The target was the tail assembly chaperone from Dexdertvirus, or possibly one domain of it: MTVPYLPTTPLPELLTLVDQNTAAHVAWFYRPSLGYRPGSFIEKLIGAIANADLTNRAKLSLAFPEYVAAVTAAADYNGGLEELALIARGERR

The starting design was a minibinder of 86 residues: SSDAERERRKPLKAFAWRLLMERIRRLMREAKEEGDVEGYAGEIIELGGLATIAAASLAEVLSPKEREALRELNRRLMREIEENLQ

Computed backbone of the complex, before any changes:
Amino acid sequence: MTVPYLPTTPLPELLTLVDQNTAAHVAWFYRPSLGYRPGSFIEKLIGAIANADLTNRAKLSLAFPEYVAAVTAAADYNGGLEELALIARGERR
Amino acid sequence: SSDAERERRKPLKAFAWRLLMERIRRLMREAKEEGDVEGYAGEIIELGGLATIAAASLAEVLSPKEREALRELNRRLMREIEENLQ
């Protein structure tokens, strides 16, 4: 039983950390029609972040903060995946 | 330009430091609630070292005022760790 850690960051602020390419990769991971497939390393990284406990997710944020932010948005926020899809299509500018 | 890259990286570095700080504080609370400081100490100390590295990295892209504020916040965190681990 792991107590989930949820960032207190509002979703709009969290999404400012995520560029178009990162959004497309993470959106694809959760729902392929919403983005485009990354390379093998990034695909496995997204999977590792998605399955990480809070300690490992914090550690991974040192090297891949944009991917941690995007996975957090998709997994932990209502509507987060849909917002990533908009970023991936260039529609949030 | 390096100015544009620094501005893009600043919120990412701040996010990472914040996640580490928040995780450390949660672990300290759990240690107290469970009465098991020694069981949590290794993880808290490791993350404290990583938070200091993250703070140093973040400081490179901050203004002098922001750098001073970060130093105070990180010193506070390190004192909290020391006090909770005795």
């Amino acid at each position: 039983m792991t107590v989930p850690y949820l960032p207190t960051t509002p979703l709009p602020e969290l999404l400012t950390l995520v560029d178009q390419n990162t959004a497309a990769h993470v959106a694809w991971f959760y729902r392929p029609s919403l983005g485009y497939r990354p390379g093998s390393f990034i695909e496995k990284l997204i999977g590792a972040i998605a399955n990480a406990d809070l300690t490992n997710r914090a550690k991974l944020s040192l090297a891949f903060p944009e991917y941690v932010a995007a996975v957090t948005a998709a997994a932990d926020y209502n509507g987060g995946l849909e917002e990533l899809a908009l970023i991936a299509r260039g529609e949030r500018r | 330009s390096s100015d544009a890259e620094r501005e893009r990286r600043k919120p990412l570095k701040a996010f990472a430091w914040r996640l580490l700080m928040e995780r450390i504080r949660r672990l300290m609370r759990e240690a107290k609630e469970e009465g098991d400081v020694e069981g949590y100490a290794g993880e808290i100390i490791e993350l404290g070292g990583l938070a200091t590295i993250a703070a140093a990295s973040l400081a490179e892209v901050l203004s002098p005022k922001e750098r001073e504020a970060l130093r105070e916040l990180n010193r506070r965190l390190m004192r909290e760790i020391e006090e909770n681990l005795q």

The site lay mostly on the target's helices. In the starting complex, the binder's first helix set Pro11, Leu12 and Phe15 against a largely hydrophobic patch formed by target Leu14, Leu17, Pro65, Glu66, Val68 and Ala69, while binder Arg9 made a salt bridge with that glutamate. Further along, binder Ala16, Leu19 and Leu20 covered target Ala58, Ser61 and Leu62. Binder Glu22 reached Tyr5 in a target loop, and binder Arg23 met target Leu54 and Thr55. The binder's second helix brought Glu43, Glu46, Leu47 and Leu50 to the surface around target Thr55, Lys59 and Leu62.

All structures and changes in binding described here came from computation, not experiment. Each design made one replacement in the parent, meaning the best binder up to that point, and was compared with it.

## Design 1: R23Y

R23Y, in the first helix, was predicted to bind worse. The arginine had touched target Leu54 and hydrogen-bonded to Thr55, whereas the tyrosine lay against target Tyr5, Leu54 and Ala58 without that bond. The binder shifted, and although its Glu22 gained a hydrogen bond to target Thr8, its Ala16, Leu19 and Leu47 lost contact with target Leu62, Ala58 and Lys59, respectively. Accommodating the rigid ring probably cost packing elsewhere.

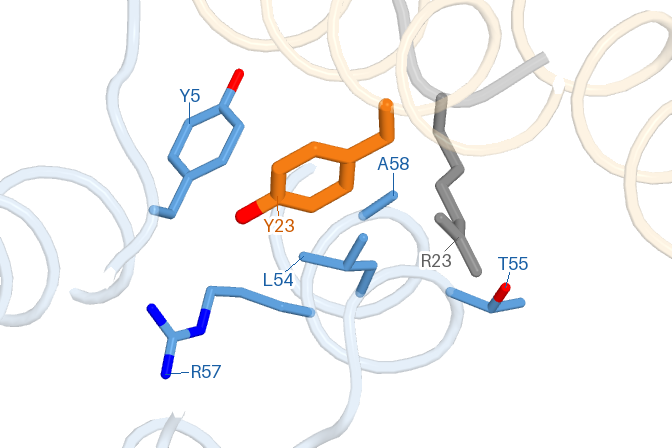
R23Y with the old side chain in gray, the new one in orange, and target residues including Tyr5, Leu54, Thr55 and Ala58 in blue. Throughout, dashed lines are the polar contacts of just the one model drawn; the discussion ignores those that don't recur across predictions.

## Design 2: A16L

With A16L, the modelled interface deteriorated sharply. The alanine, on the first helix, had fitted against target Ser61 and Leu62, and the leucine variant could not be placed reliably on the target. An alanine lets helices approach closely, so a larger side chain here may have wedged them apart.

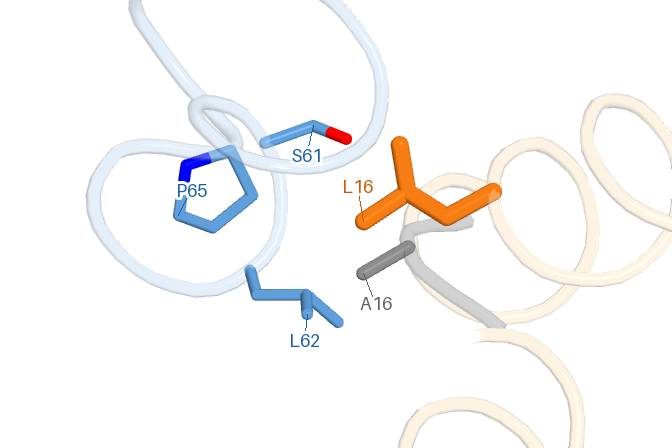
A16L beside target Ser61, Leu62 and Pro65.

## Design 3: L47N

Predicted affinity fell steeply with L47N in the second helix. The leucine had rested against target Thr55 and Lys59, and no trustworthy binding mode emerged with asparagine. Both target residues are polar, but threonine's methyl group and lysine's carbon chain offer nonpolar surface, which an amide probably covered poorly.

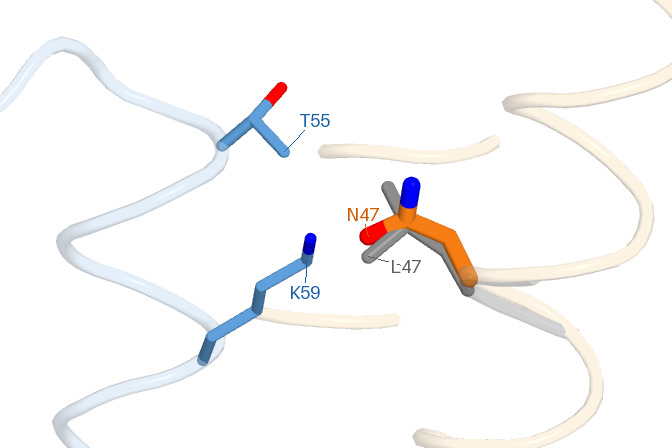
L47N, with the variant overlaid on the parent's pose, near target Thr55 and Lys59.

## Design 4: R18T

R18T outperformed the parent in silico and was carried forward. The arginine, on the first helix, had only grazed target Thr8, and the threonine made no persistent contact with the target. The contacts therefore did not explain the gain, though they suggested that the long, charged side chain was dispensable.

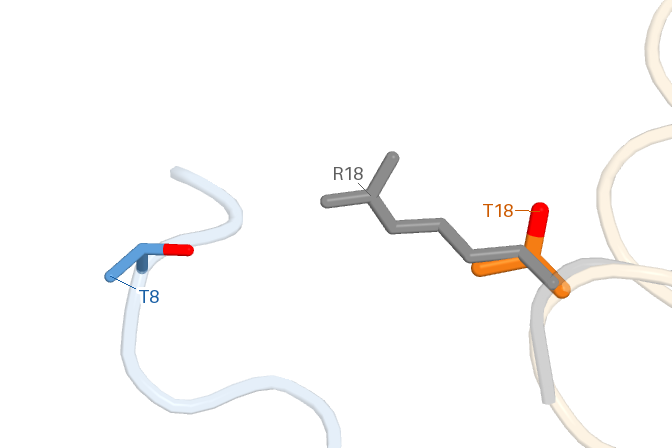
R18T near target Thr8.

## Design 5: L19W

Made on the new parent, L19W was expected to hurt binding badly. In that parent, Leu19 reached from the first helix to target Tyr5, Leu6 and Ala58, bridging a loop and a helix. With tryptophan, the binder's position became uncertain. The replacement was still hydrophobic, so the bulk and flat shape of the indole were the likelier problem.

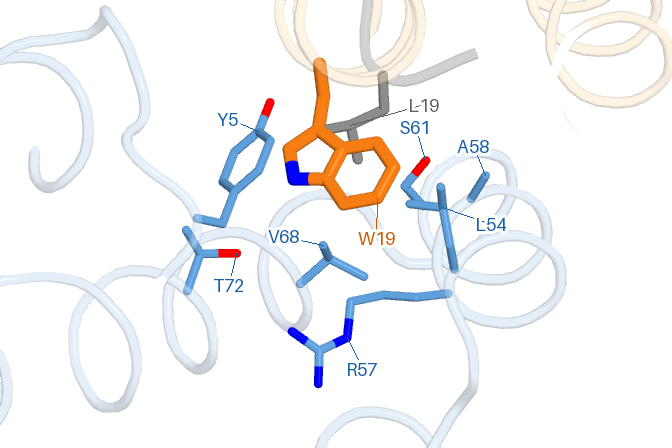
L19W among target residues including Tyr5, Leu54, Ala58 and Ser61.

## Design 6: L47H

L47H underperformed the parent in silico by a wide margin. Leucine's contacts with target Thr55 and Lys59 gave way to a complex too uncertain to interpret. Histidine and asparagine differ in shape but are both more polar than leucine, suggesting that this second-helix position depended on an aliphatic surface.

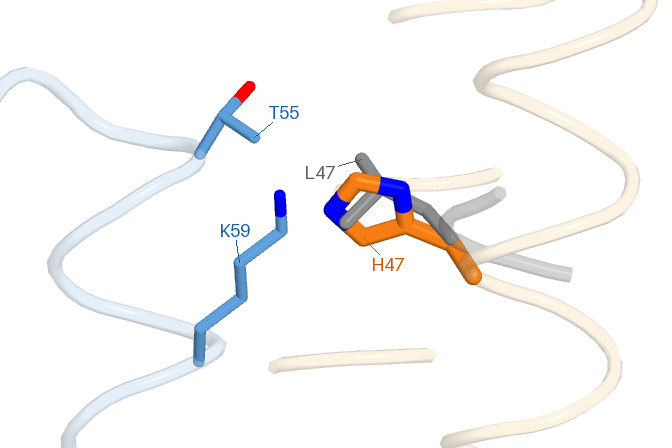
L47H next to target Thr55 and Lys59.

## Design 7: N74H

N74H left predicted affinity essentially unchanged, and the parent was retained. The position lay on the binder's third helix, where neither asparagine nor histidine kept any lasting contact with the target. A neutral result was consistent with a side chain outside the interface.

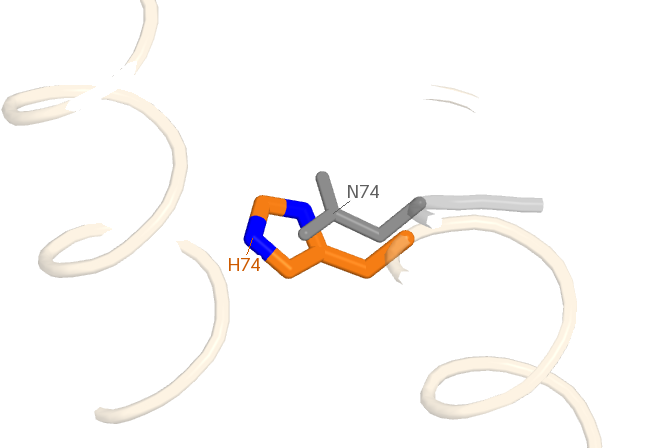
N74H, with no target residue near enough to be drawn.

## Design 8: E22I

The E22I design was predicted to bind much worse. In the parent, this first-helix glutamate leaned against target Tyr5, but the isoleucine variant had no dependable docked arrangement. A flexible polar side chain may have suited the edge of the site better than a branched hydrophobic one, although that contact alone hardly accounted for so large a loss.

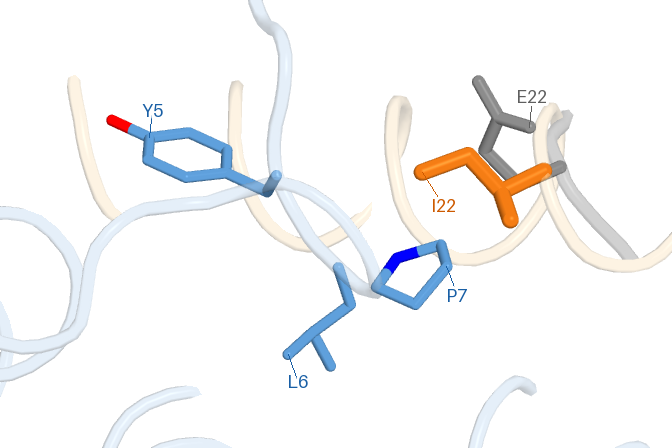
E22I alongside target Tyr5, Leu6 and Pro7.

## Design 9: R23Q

The modelled interface improved with R23Q, which joined R18T in the parent. Like the arginine, the glutamine touched target Leu54 and Thr55 and hydrogen-bonded to the latter. One turn along the first helix, binder Arg26 gained a contact with target Tyr5. Glutamine preserved the bond that tyrosine had lost, and being shorter than arginine and uncharged, it may have let Arg26 settle nearby with less crowding or repulsion.

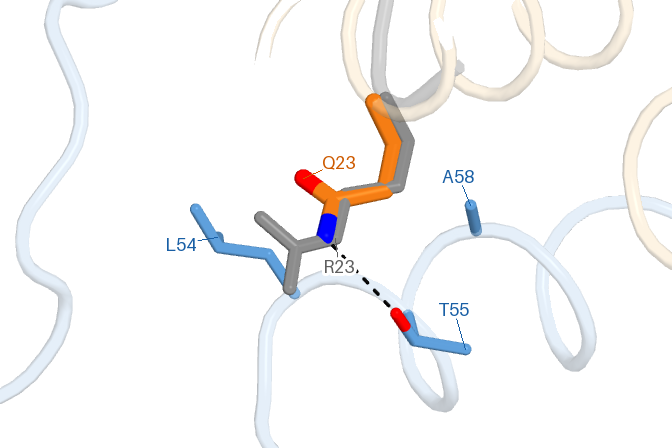
R23Q with target Leu54, Thr55 and Ala58.

## Design 10: R26Q

Predicted affinity fell with R26Q. The arginine had stretched from the first helix across target Tyr5 and Leu54, while the glutamine merely brushed target Val3. Arginine's long carbon chain and flat guanidinium group can lie along aliphatic and aromatic neighbours, and glutamine probably lacked the reach. The same exchange thus had opposite effects at binder positions 23 and 26.

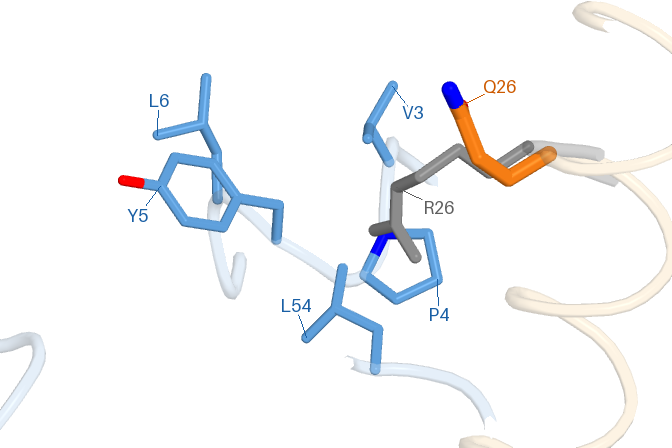
R26Q near target residues including Val3, Tyr5 and Leu54.

## Design 11: Q23F

Q23F was expected to hurt binding severely. The glutamine had combined contact with target Leu54 and a hydrogen bond to Thr55, and with phenylalanine no convincing complex was obtained. A phenyl ring cannot make that bond and is broader and stiffer than glutamine. Either feature could have mattered, as with the earlier tyrosine.

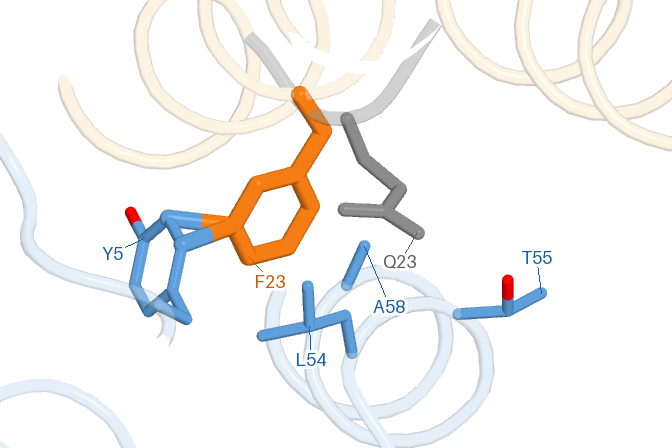
Q23F beside target Tyr5, Leu54, Thr55 and Ala58.

## Design 12: L20Y

L20Y, in the first helix, made the modelled interface deteriorate greatly. The tyrosine kept leucine's contacts with target Ala58 and Leu62 and added hydrogen bonds to the backbone of target Ala58 and Lys59. However, binder Ala16 came away from target Leu62, and binder Gln23 and Glu43 lost their packing against target Thr55. The new bonds apparently could not compensate for the disturbance that a longer side chain caused around it.

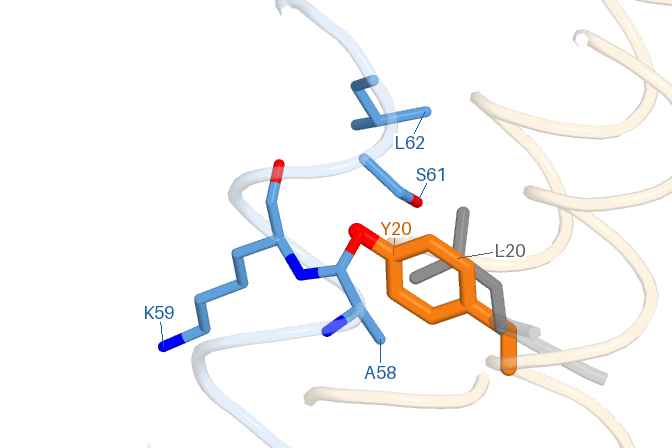
L20Y with target Ala58, Lys59, Ser61 and Leu62.

## Design 13: L20W

The L20W design was predicted to bind far worse than the parent. Where leucine had nestled against target Ala58 and Leu62, tryptophan left the binder without a well-defined placement. Together with the tyrosine result, this suggested that the space over the target helix fitted a leucine but not a large aromatic ring.

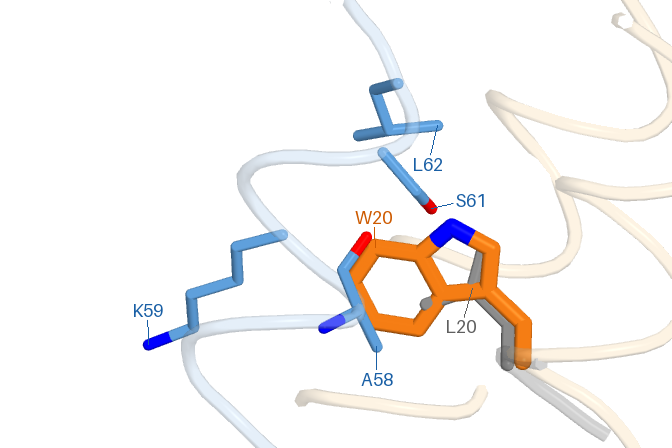
L20W near target Ala58, Lys59, Ser61 and Leu62.

## Design 14: F15I

F15I brought a large fall in predicted affinity. From the first helix, the phenylalanine had spanned target Leu14, Leu17, Val68 and Ala69, whereas isoleucine reached only target Leu17 and Pro65. The binder also moved, its Thr18 gaining contact with target Tyr5 as its Arg26 lost it. The shorter, branched side chain seemed unable to fill the hydrophobic patch that the ring had occupied.

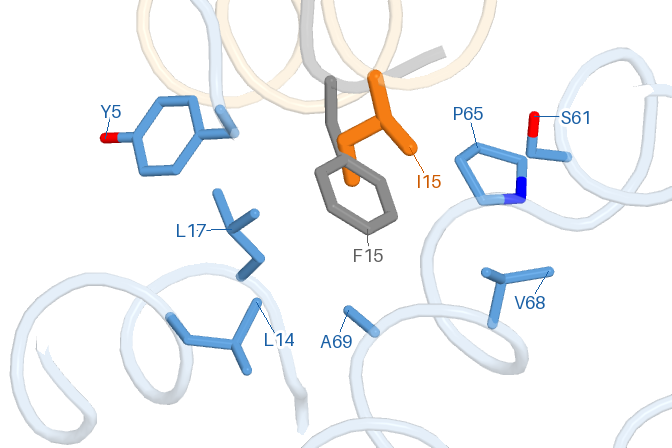
F15I among target residues including Leu14, Leu17, Pro65, Val68 and Ala69.

## Design 15: F15L

In silico, F15L underperformed heavily. The leucine met target Leu6, Leu17 and Pro65 but gave up the ring's contacts with Leu14, Val68 and Ala69, and binder Arg26 again parted from target Tyr5. Both aliphatic replacements lost the same part of the patch, which pointed to phenylalanine's size and shape mattering beyond its hydrophobicity.

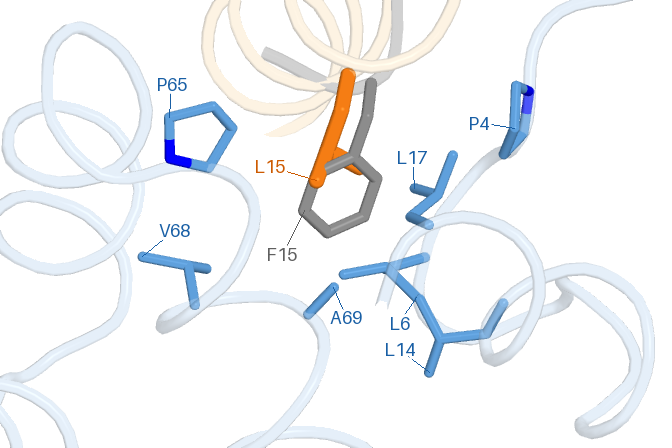
F15L with target residues including Leu6, Leu14, Leu17, Pro65 and Val68.

## Design 16: L12I

With L12I, the binder was predicted to bind much worse. This first-helix leucine had touched target Leu17, Pro65 and Glu66, and isoleucine stayed against Pro65 and Glu66 but no longer reached Leu17. The two side chains are isomers, but isoleucine branches closer to the backbone, which probably left less bulk where target Leu17 could meet it.

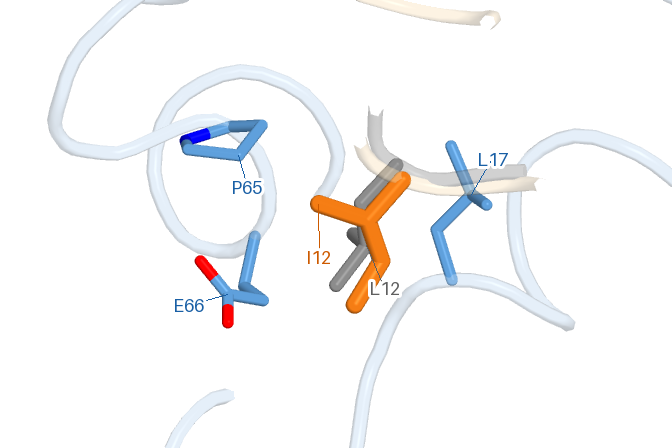
L12I beside target Leu17, Pro65 and Glu66.

## Design 17: L12V

Predicted affinity dropped sharply with L12V. Leucine's bridge from target Leu17 to Pro65 and Glu66 had no clear counterpart, because the variant could not be positioned with any certainty. Valine branches as isoleucine does and is shorter still, so insufficient reach was again a plausible cause.

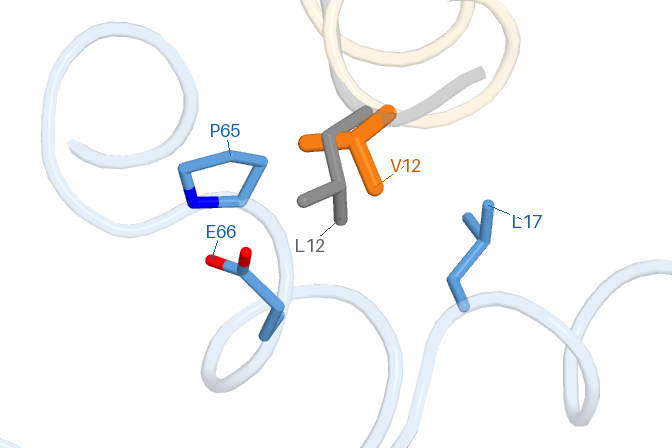
L12V next to target Leu17, Pro65 and Glu66.

## Design 18: Q23W

The modelled interface deteriorated drastically with Q23W. The glutamine had fitted against target Leu54 and Thr55, but tryptophan yielded no credible bound arrangement. Although an indole can donate a hydrogen bond, its bulk probably kept it from reproducing glutamine's bond to target Thr55. Every aromatic residue tried here had fared worse than its parent.

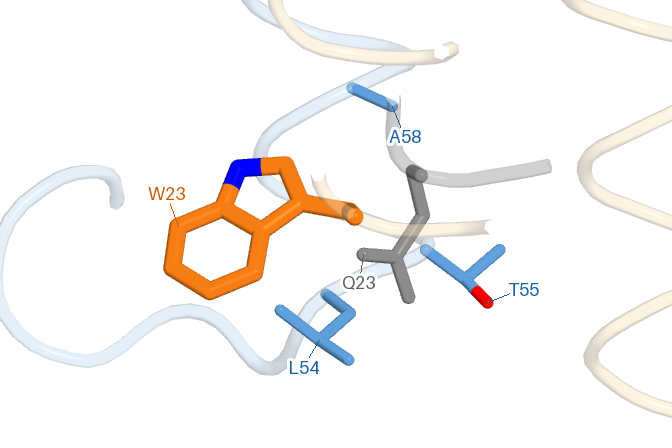
Q23W near target Leu54, Thr55 and Ala58.

## Design 19: L12M

L12M was expected to hurt binding greatly. In place of leucine's contacts with target Leu17, Pro65 and Glu66, methionine gave an unreliable model of the complex. Methionine is long enough, so reach alone could not explain all the results at this position. Leucine's particular shape, forked at the tip, seemed to be what fitted.

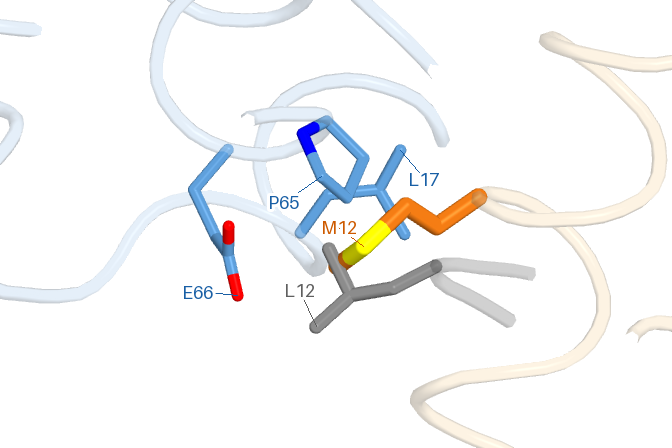
L12M with target Leu17, Pro65 and Glu66.

## The best design and what the predictions favored

The best design overall carried R18T and R23Q: SSDAERERRKPLKAFAWTLLMEQIRRLMREAKEEGDVEGYAGEIIELGGLATIAAASLAEVLSPKEREALRELNRRLMREIEENLQ

It was predicted to bind far better than the starting design, and its interface was modelled with confidence.

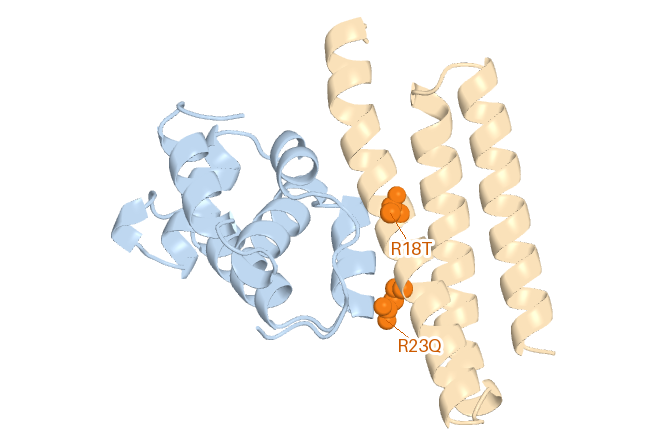
The whole final complex, with the target in pale blue, the binder in pale orange, and the side chains changed by R18T and R23Q as orange spheres.

The predictions favored a closely fitted hydrophobic face on the binder's first helix. That meant leucine at position 12 between target Leu17 and Pro65, phenylalanine at 15 to reach target Leu14, Val68 and Ala69, a small alanine at 16 against target Ser61 and Leu62, and leucines at 19 and 20 over target Ala58. On the second helix they favored a nonpolar leucine at 47 against target Thr55 and Lys59. Binder Pro11 and Leu50 added packing, Glu43 hydrogen-bonded to target Thr55, and Glu46 formed a salt bridge with target Lys59, but these positions were never varied.

Toward the target's loop, flexible polar side chains were preferred: glutamate at binder position 22, which hydrogen-bonded to target Thr8 in the final model, glutamine at 23 to bond with target Thr55, and arginine at 26 to cover target Tyr5 and Leu54. Threonine was favored over arginine at binder position 18, for no evident structural reason.

The predictions argued against extra bulk at binder position 16, large aromatic rings at 19, 20 and 23, polar residues at 47, isoleucine at 22 and a shorter side chain at 26. At 12 and 15, even seemingly conservative hydrophobic replacements carried a large predicted cost.